# Mutating a nanobody against a halobacterial DUF5615 protein

The target was a DUF5615 domain-containing protein from Halobacteria.

Target sequence: MQILCDQNVPQKYVDALSDTGGITVSTVREKLSADASDQEIAMYAADNDWVILTNDSDFFGDGREFGLLVYSQLEDPRPGEIIDAVQAIDSAYETNSEVVEVVPDGWV

Starting nanobody, numbered sequentially along its chain: QLQLVESGGGLVQAGGSMRLSCAASGSISTIAIGWHRQAPGKQRELVAAILREHTYYDDSVKGRFTISRDNTKNTVYLQMNSLKVEDTAVYYCARIGGPRPGLTYWGQGTQVTVSS

All structures and binding effects here were computed rather than measured, so read them as predictions.

## Position 51 in CDR2

Predicted binding with the first mutation, Leu51Trp, improved. The binder's leucine had rested against target Phe60, Val70 and Val102. Tryptophan kept both valines, which lie in strands, and traded Phe60 for Tyr71, Ser72 and Asp105, making a hydrogen bond to the aspartate.

The pose shifted too, bringing binder Ala32 onto target Val102 and the binder's framework Leu46 onto target Phe60. An indole offers a broad hydrophobic face with an NH donor on its edge, which plausibly suited valines lying beside a carboxylate. This design became the incumbent, the best so far and the basis for the next step.

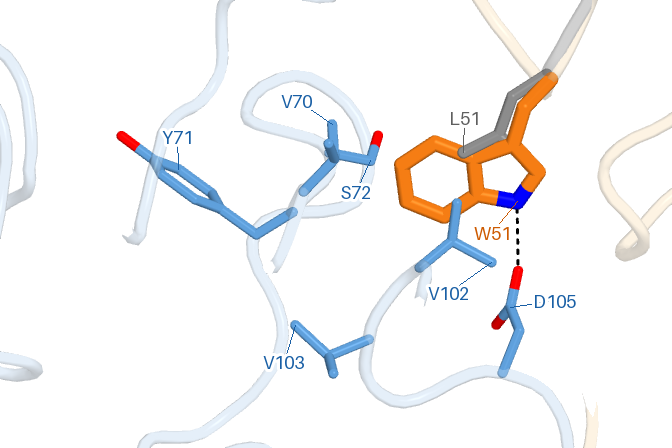
Leu51Trp, with the old binder laid onto the new pose, the old side chain gray, the new one orange, and target residues including Val70, Val102 and Asp105 blue. The close-ups each come from a single predicted structure, whose polar contacts are dashed; only those that persist from model to model count as bonds in the text.

Here's what Trp51Val did to this binder: it lowered predicted affinity sharply. The variant could not be placed reliably on the target. A short, branched valine probably could not span the surface from target Val70 to Asp105 as tryptophan had, and its side chain cannot hydrogen-bond. Trp51 stayed.

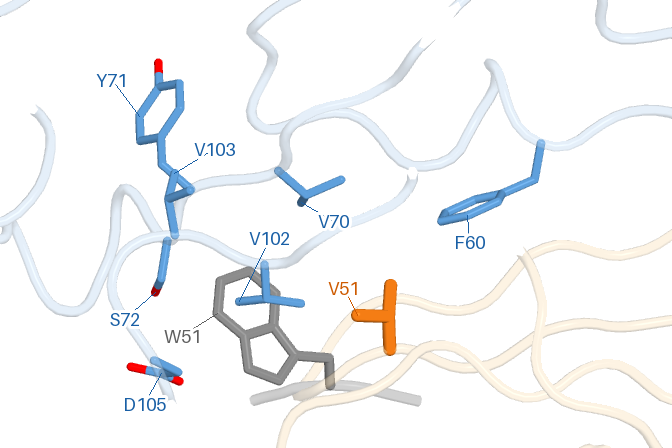
Trp51Val beside target Phe60, Val70, Val102 and Asp105.

## Along CDR2 and across to CDR3

Incorporating His54Tyr in CDR2 with Gly97Asn in CDR3 was predicted to reduce affinity greatly. Binder His54 had nestled against target Asn55, Ser57 and Val70, hydrogen-bonding to Asn55 and the Tyr71 backbone, while binder Gly97 only grazed target Val100 and Glu101. Both replacements added bulk, but no dependable pose emerged to show which caused trouble. Neither was kept.

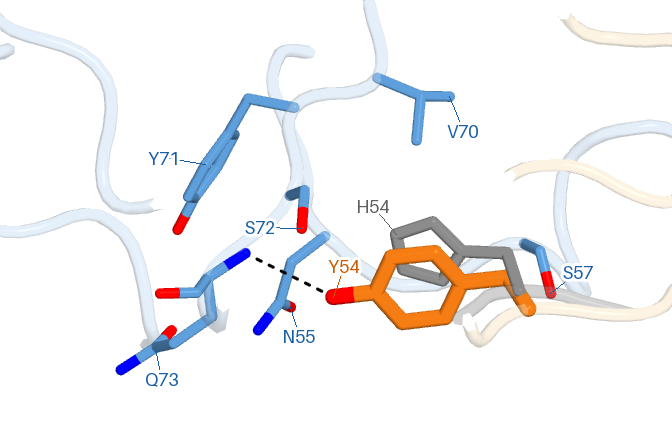
His54Tyr near target Asn55, Ser57, Val70 and Tyr71.

In the next step, Tyr56Arg in CDR2 lowered modelled binding severely and was dropped. The binder's tyrosine had lain against target Asp58, Phe60 and Gly61, and the variant had no convincing placement. Arginine might look like a natural partner for an aspartate, but the result suggested that the aromatic ring's fit mattered more than a possible charge pair.

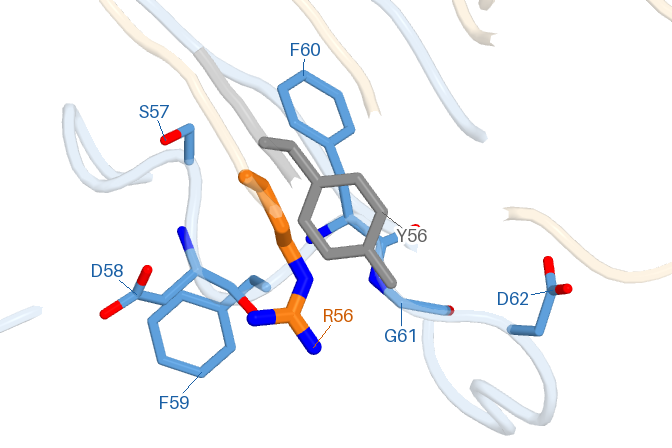
Tyr56Arg alongside the target stretch from Ser57 to Asp62.

Computed binding to the target under Arg52Tyr was badly impaired. Binder Arg52, in CDR2, had formed salt bridges with target Glu75 and Asp105. Tyrosine touched target Ser72, Glu75 and Val102, but a neutral ring cannot balance those acids, and the added packing apparently did not compensate. The binder's Glu45 also came close to the like-charged target Asp62. Arg52 stayed.

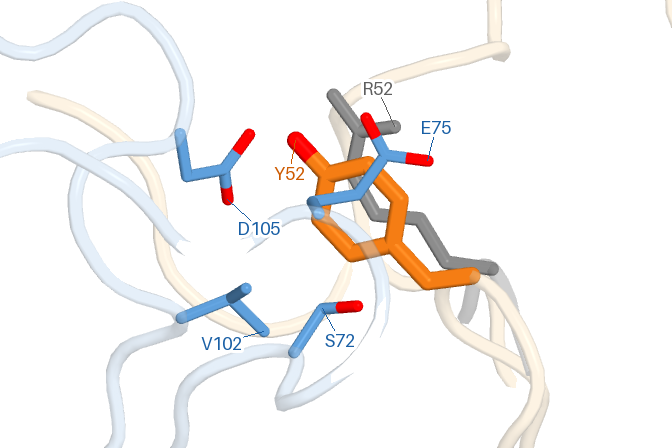
Arg52Tyr with target Ser72, Glu75, Val102 and Asp105.

## The target surface around Val70 and Val102

Predicted binding with Trp51Tyr worsened. Tyrosine preserved the contacts with target Val70 and Val102 and still hydrogen-bonded to Asp105, but it no longer lay against Tyr71 or Ser72. An aromatic ring with a donor seemed to do part of the job, with the larger indole covering more surface. The incumbent stood.

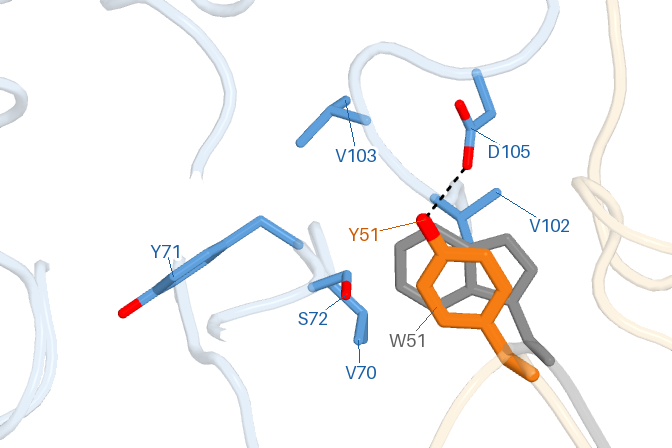
Trp51Tyr among target Val70, Tyr71, Ser72, Val102 and Asp105.

What Trp51Met did was lower the expected affinity steeply. The pose moved, and methionine settled against target Phe60, Val70 and the strand from Val100 to Val102, giving up Tyr71, Ser72 and the hydrogen bond to Asp105. A new salt bridge from binder Arg95 to target Glu101 did not rescue it. Hydrophobic contact alone appeared insufficient at position 51, and the mutation was discarded.

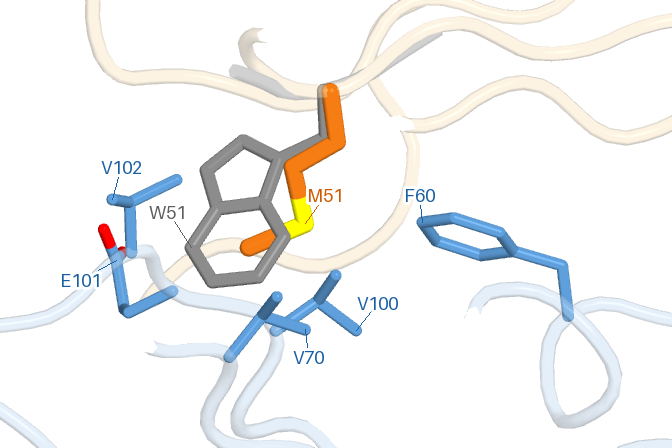
Trp51Met near target Phe60, Val70 and Val100 to Val102, with the old binder laid onto the new pose.

Incorporating Trp51Asn was also predicted to reduce affinity greatly, leaving the incumbent in place. No trustworthy pose was found. Asparagine can donate a hydrogen bond, as tryptophan had to target Asp105, but offers little to cover the valines, so a donor alone was probably not enough either.

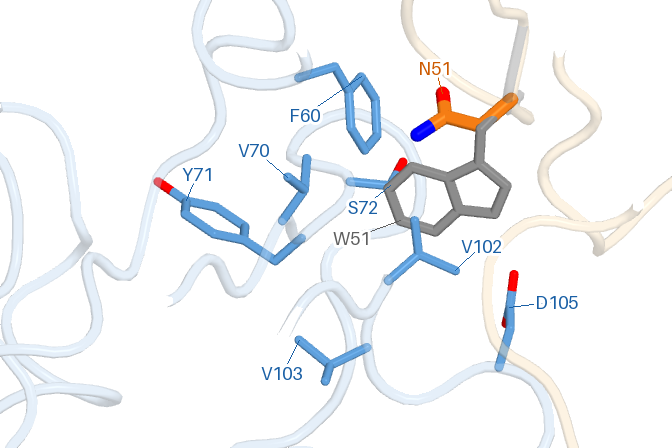
Trp51Asn laid onto the earlier design's pose, near target Val70, Val102 and Asp105.

## Polar contacts of CDR2 and CDR3

Here His54Tyr with Gly98Ser lowered predicted binding. Binder Tyr54 stayed against target Asn55 and Ser57, but exchanged histidine's Val70 and Tyr71 contacts for Ser72 and the Gln73 backbone, while binder Glu53 lost its own bond to that backbone. In CDR3, Ser98 kept glycine's backbone hydrogen bond to target Glu101 and added one to Tyr93. Disturbance of CDR2 may have outweighed that gain, though the two effects were not separated. The pair was dropped.

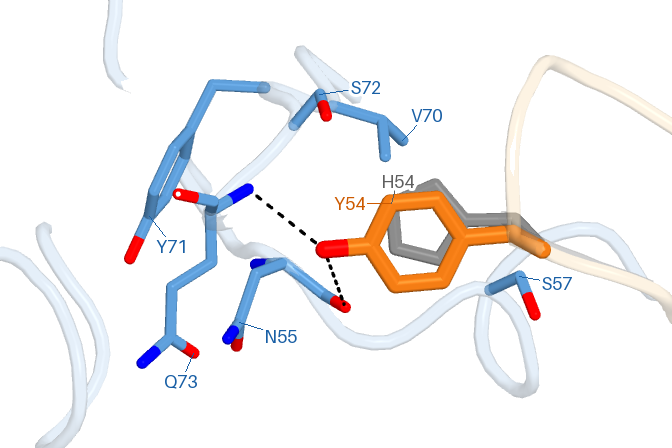
His54Tyr with target Asn55, Ser57 and Val70 to Gln73.

Modelled binding under Arg52Ala plus Gly98Lys was heavily impaired. Binder Ala52 still touched target Glu75 but made neither of arginine's salt bridges. Binder Lys98 retained the backbone bond to target Glu101 and reached Ala92 and Tyr93 as well. The pose shifted, and binder Trp51 came away from target Tyr71 and Ser72. Losing the arginine was a likely cause, although lysine could have contributed, and neither mutation was kept.

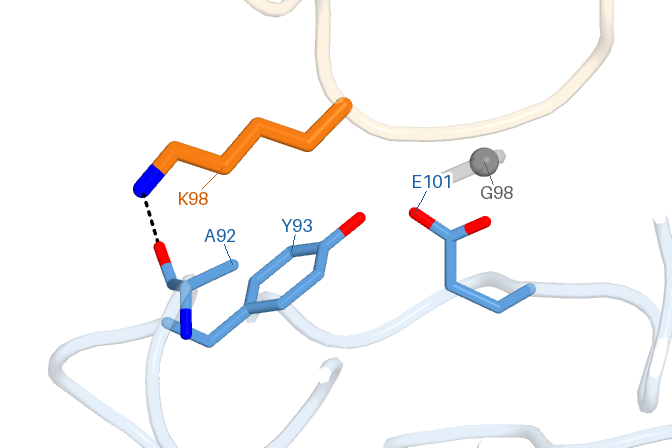
Gly98Lys near target Ala92, Tyr93 and Glu101, with the old binder laid onto the new pose.

Binding with Glu53Asn and Pro99Phe was predicted to worsen. Binder Glu53 had gripped a target loop, hydrogen-bonding to Ser72 and the backbone of Gln73 and Leu74. The shorter asparagine merely leaned on Leu74. In CDR3, proline had skimmed target Gly106 and Trp107, and phenylalanine likewise made only glancing contact. The lost hydrogen bonds offered the simplest explanation, and the incumbent remained.

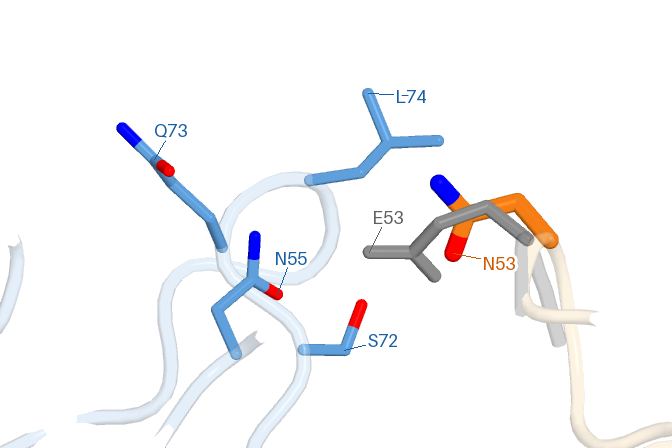
Glu53Asn beside target Asn55, Ser72, Gln73 and Leu74.

Here's what Arg95Lys in CDR3 did: it left computed affinity about the same. Arginine had only brushed target Gly106 in the incumbent, and lysine found no lasting partner. A swap that preserved charge at such a marginal contact presumably had little to disturb. The incumbent kept Arg95.

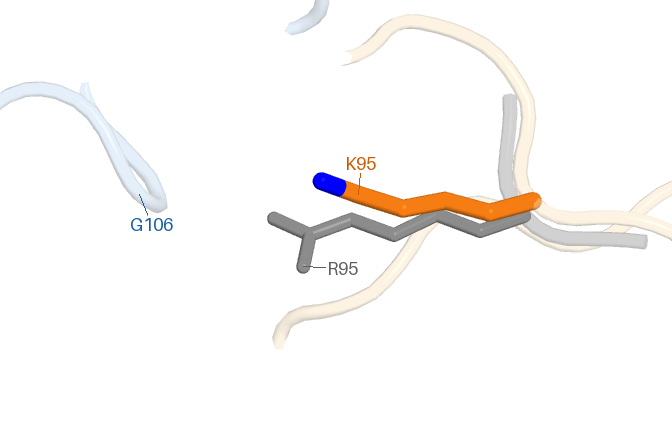
Arg95Lys near target Gly106.

Incorporating Arg52Ser and Thr55Ile, both in CDR2, reduced predicted affinity by a wide margin. Serine hydrogen-bonded to target Ser72 and Glu75 in place of arginine's salt bridges, and binder Arg95 picked up target Asp105 without restoring the outcome. Binder position 55 made the same backbone hydrogen bond to target Ser57 before and after, so suspicion fell mainly on position 52. The variant was set aside.

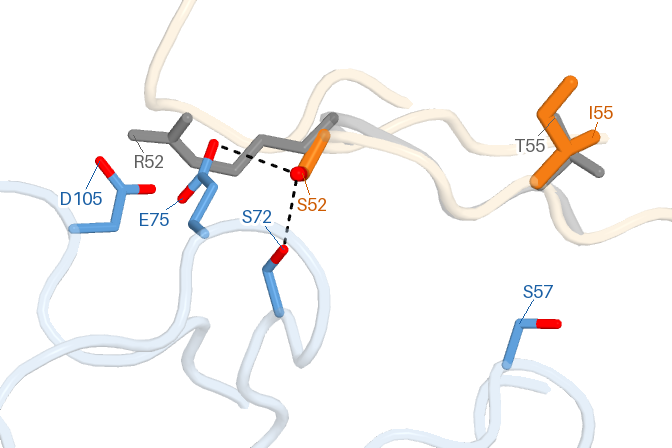
Arg52Ser and Thr55Ile with target Ser57, Ser72, Glu75 and Asp105.

## CDR1 and its CDR2 neighbours

Here Ala32Leu in CDR1 raised predicted binding. Alanine had touched only target Val102, whereas leucine reached both Val102 and the helix residue Phe60, probably filling hydrophobic space between them. Binder Ile96 also settled onto target Val100. The design became the incumbent even though binder Leu46 left target Phe60 and CDR2 lost hydrogen bonds to the target backbone.

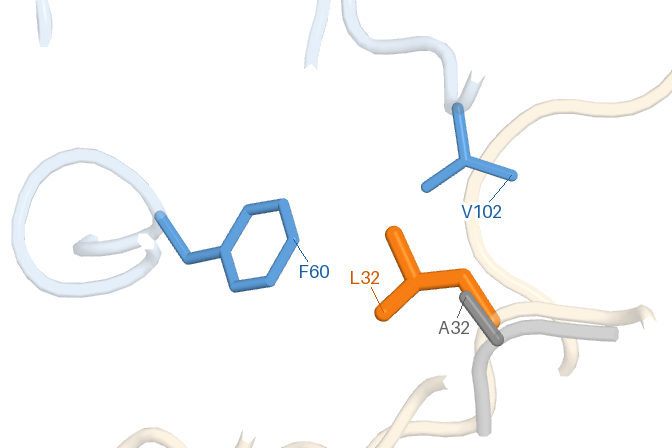
Ala32Leu with target Phe60 and Val102.

Expected binding under Arg52Tyr, now alongside Leu32, was again badly impaired. This time tyrosine hydrogen-bonded to target Asp105, but the salt bridges were gone, and binder Trp51 lost its own bond to that aspartate along with its hold on target Tyr71 and Ser72. A neutral donor seemed a poor substitute for a positive charge, and Arg52 stayed.

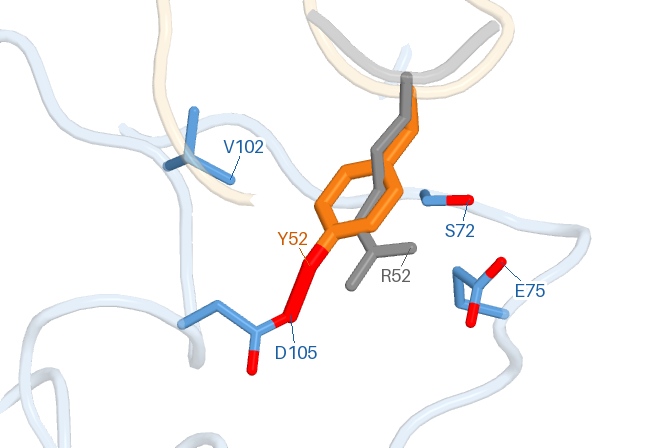
Arg52Tyr among target Ser72, Glu75, Val102 and Asp105.

Predicted binding with Trp51Leu, a return to the starting residue, worsened drastically. The starting design had docked with leucine here, but this variant had no reliable pose. Binder Leu32 apparently could not make up for the indole's broad contact and its hydrogen bond to target Asp105, so Trp51 was retained.

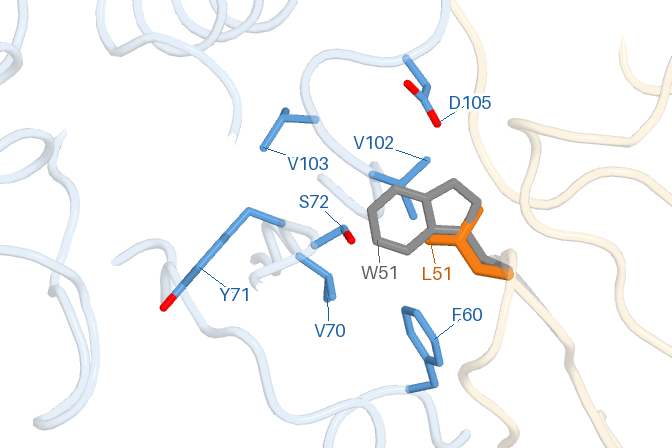
Trp51Leu laid onto the earlier design's pose, near target Phe60, Val70, Val102 and Asp105.

What His54Leu and Thr55Ile did together was raise the modelled affinity, and both entered the incumbent. Binder Leu54 gave up histidine's hydrogen bonds to target Asn55 and Tyr71 and only lightly touched that area. Binder Ile55 kept the backbone bond to target Ser57, which binder Tyr56 now also contacted. These contacts did not really explain the gain, and neither mutation was tested alone.

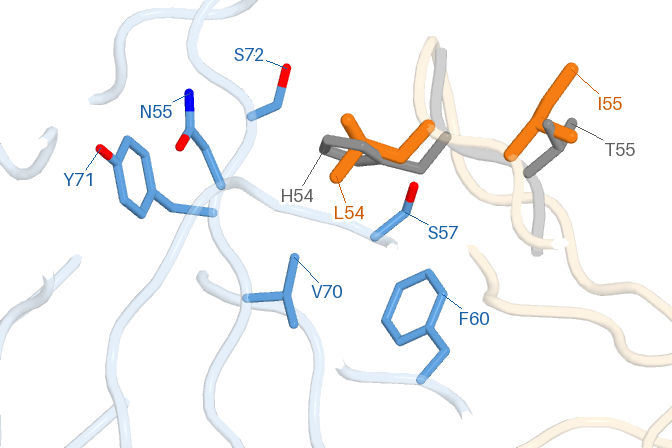
His54Leu and Thr55Ile near target Asn55, Ser57, Phe60, Val70 and Tyr71.

## Target Val100 and the Ser72 loop

Incorporating Ile96Asp in CDR3 was predicted to reduce affinity. Isoleucine had rested on target Val100, while aspartate made no stable contact. A carboxylate was probably a poor match for a valine, especially next to the target's acidic Glu101. Binder Pro99 gained contact with target Trp107, but the incumbent held.

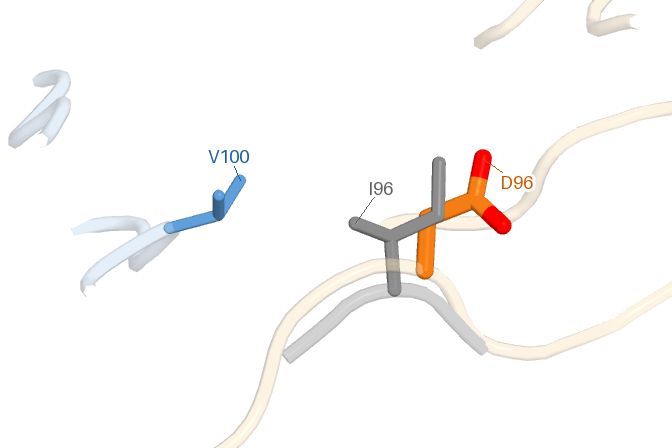
Ile96Asp beside target Val100.

Here Glu53Ser with Ile96Ser lowered computed binding sharply. Binder Ser53 lost glutamate's hydrogen bonds to the target's Ser72 loop and scarcely reached Leu74, and binder Ser96 lost hold of target Val100. Shortening both side chains likely weakened two separate parts of the interface, in unknown proportions. Neither was carried forward.

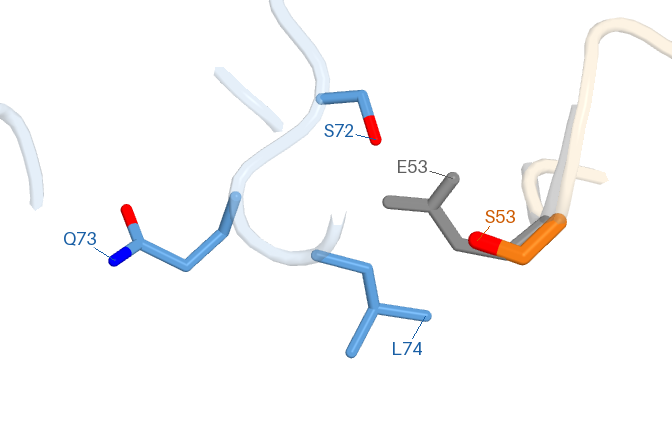
Glu53Ser with target Ser72, Gln73 and Leu74.

## The interface as a whole

The best design carried Ala32Leu, Leu51Trp, His54Leu and Thr55Ile. It was predicted to bind far better than the starting nanobody, and its interface was modelled with confidence.

Final sequence: QLQLVESGGGLVQAGGSMRLSCAASGSISTILIGWHRQAPGKQRELVAAIWRELIYYDDSVKGRFTISRDNTKNTVYLQMNSLKVEDTAVYYCARIGGPRPGLTYWGQGTQVTVSS

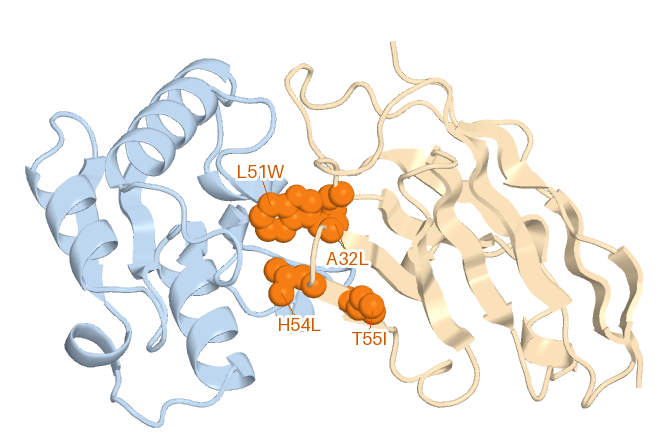
The final complex, with the target pale blue, the binder pale orange and side chains that differ from the start as orange spheres.

The predictions favored an interface carried mainly by the binder's CDR2. Position 51 did best with tryptophan, which covered target Val70 and Val102 while hydrogen-bonding to Asp105. Tyrosine was the least damaging replacement, and every nonaromatic residue tried in its place fared far worse. Position 52 favored arginine against target Glu75 and Asp105, and position 56 preferred tyrosine to arginine beside target Phe60. Glutamate at 53 appeared to secure the target's Ser72 loop, though it was only changed alongside other mutations.

Around that core, the models favored hydrophobic side chains: binder Leu32 against target Phe60 and Val102, binder Ile96 on target Val100, and binder Leu54 and Ile55 as a pair. Position 95 tolerated lysine. The predictions argued against shrinking Trp51, neutralizing Arg52 or making position 96 polar, and, less directly, against shortening Glu53 or placing tyrosine at 54.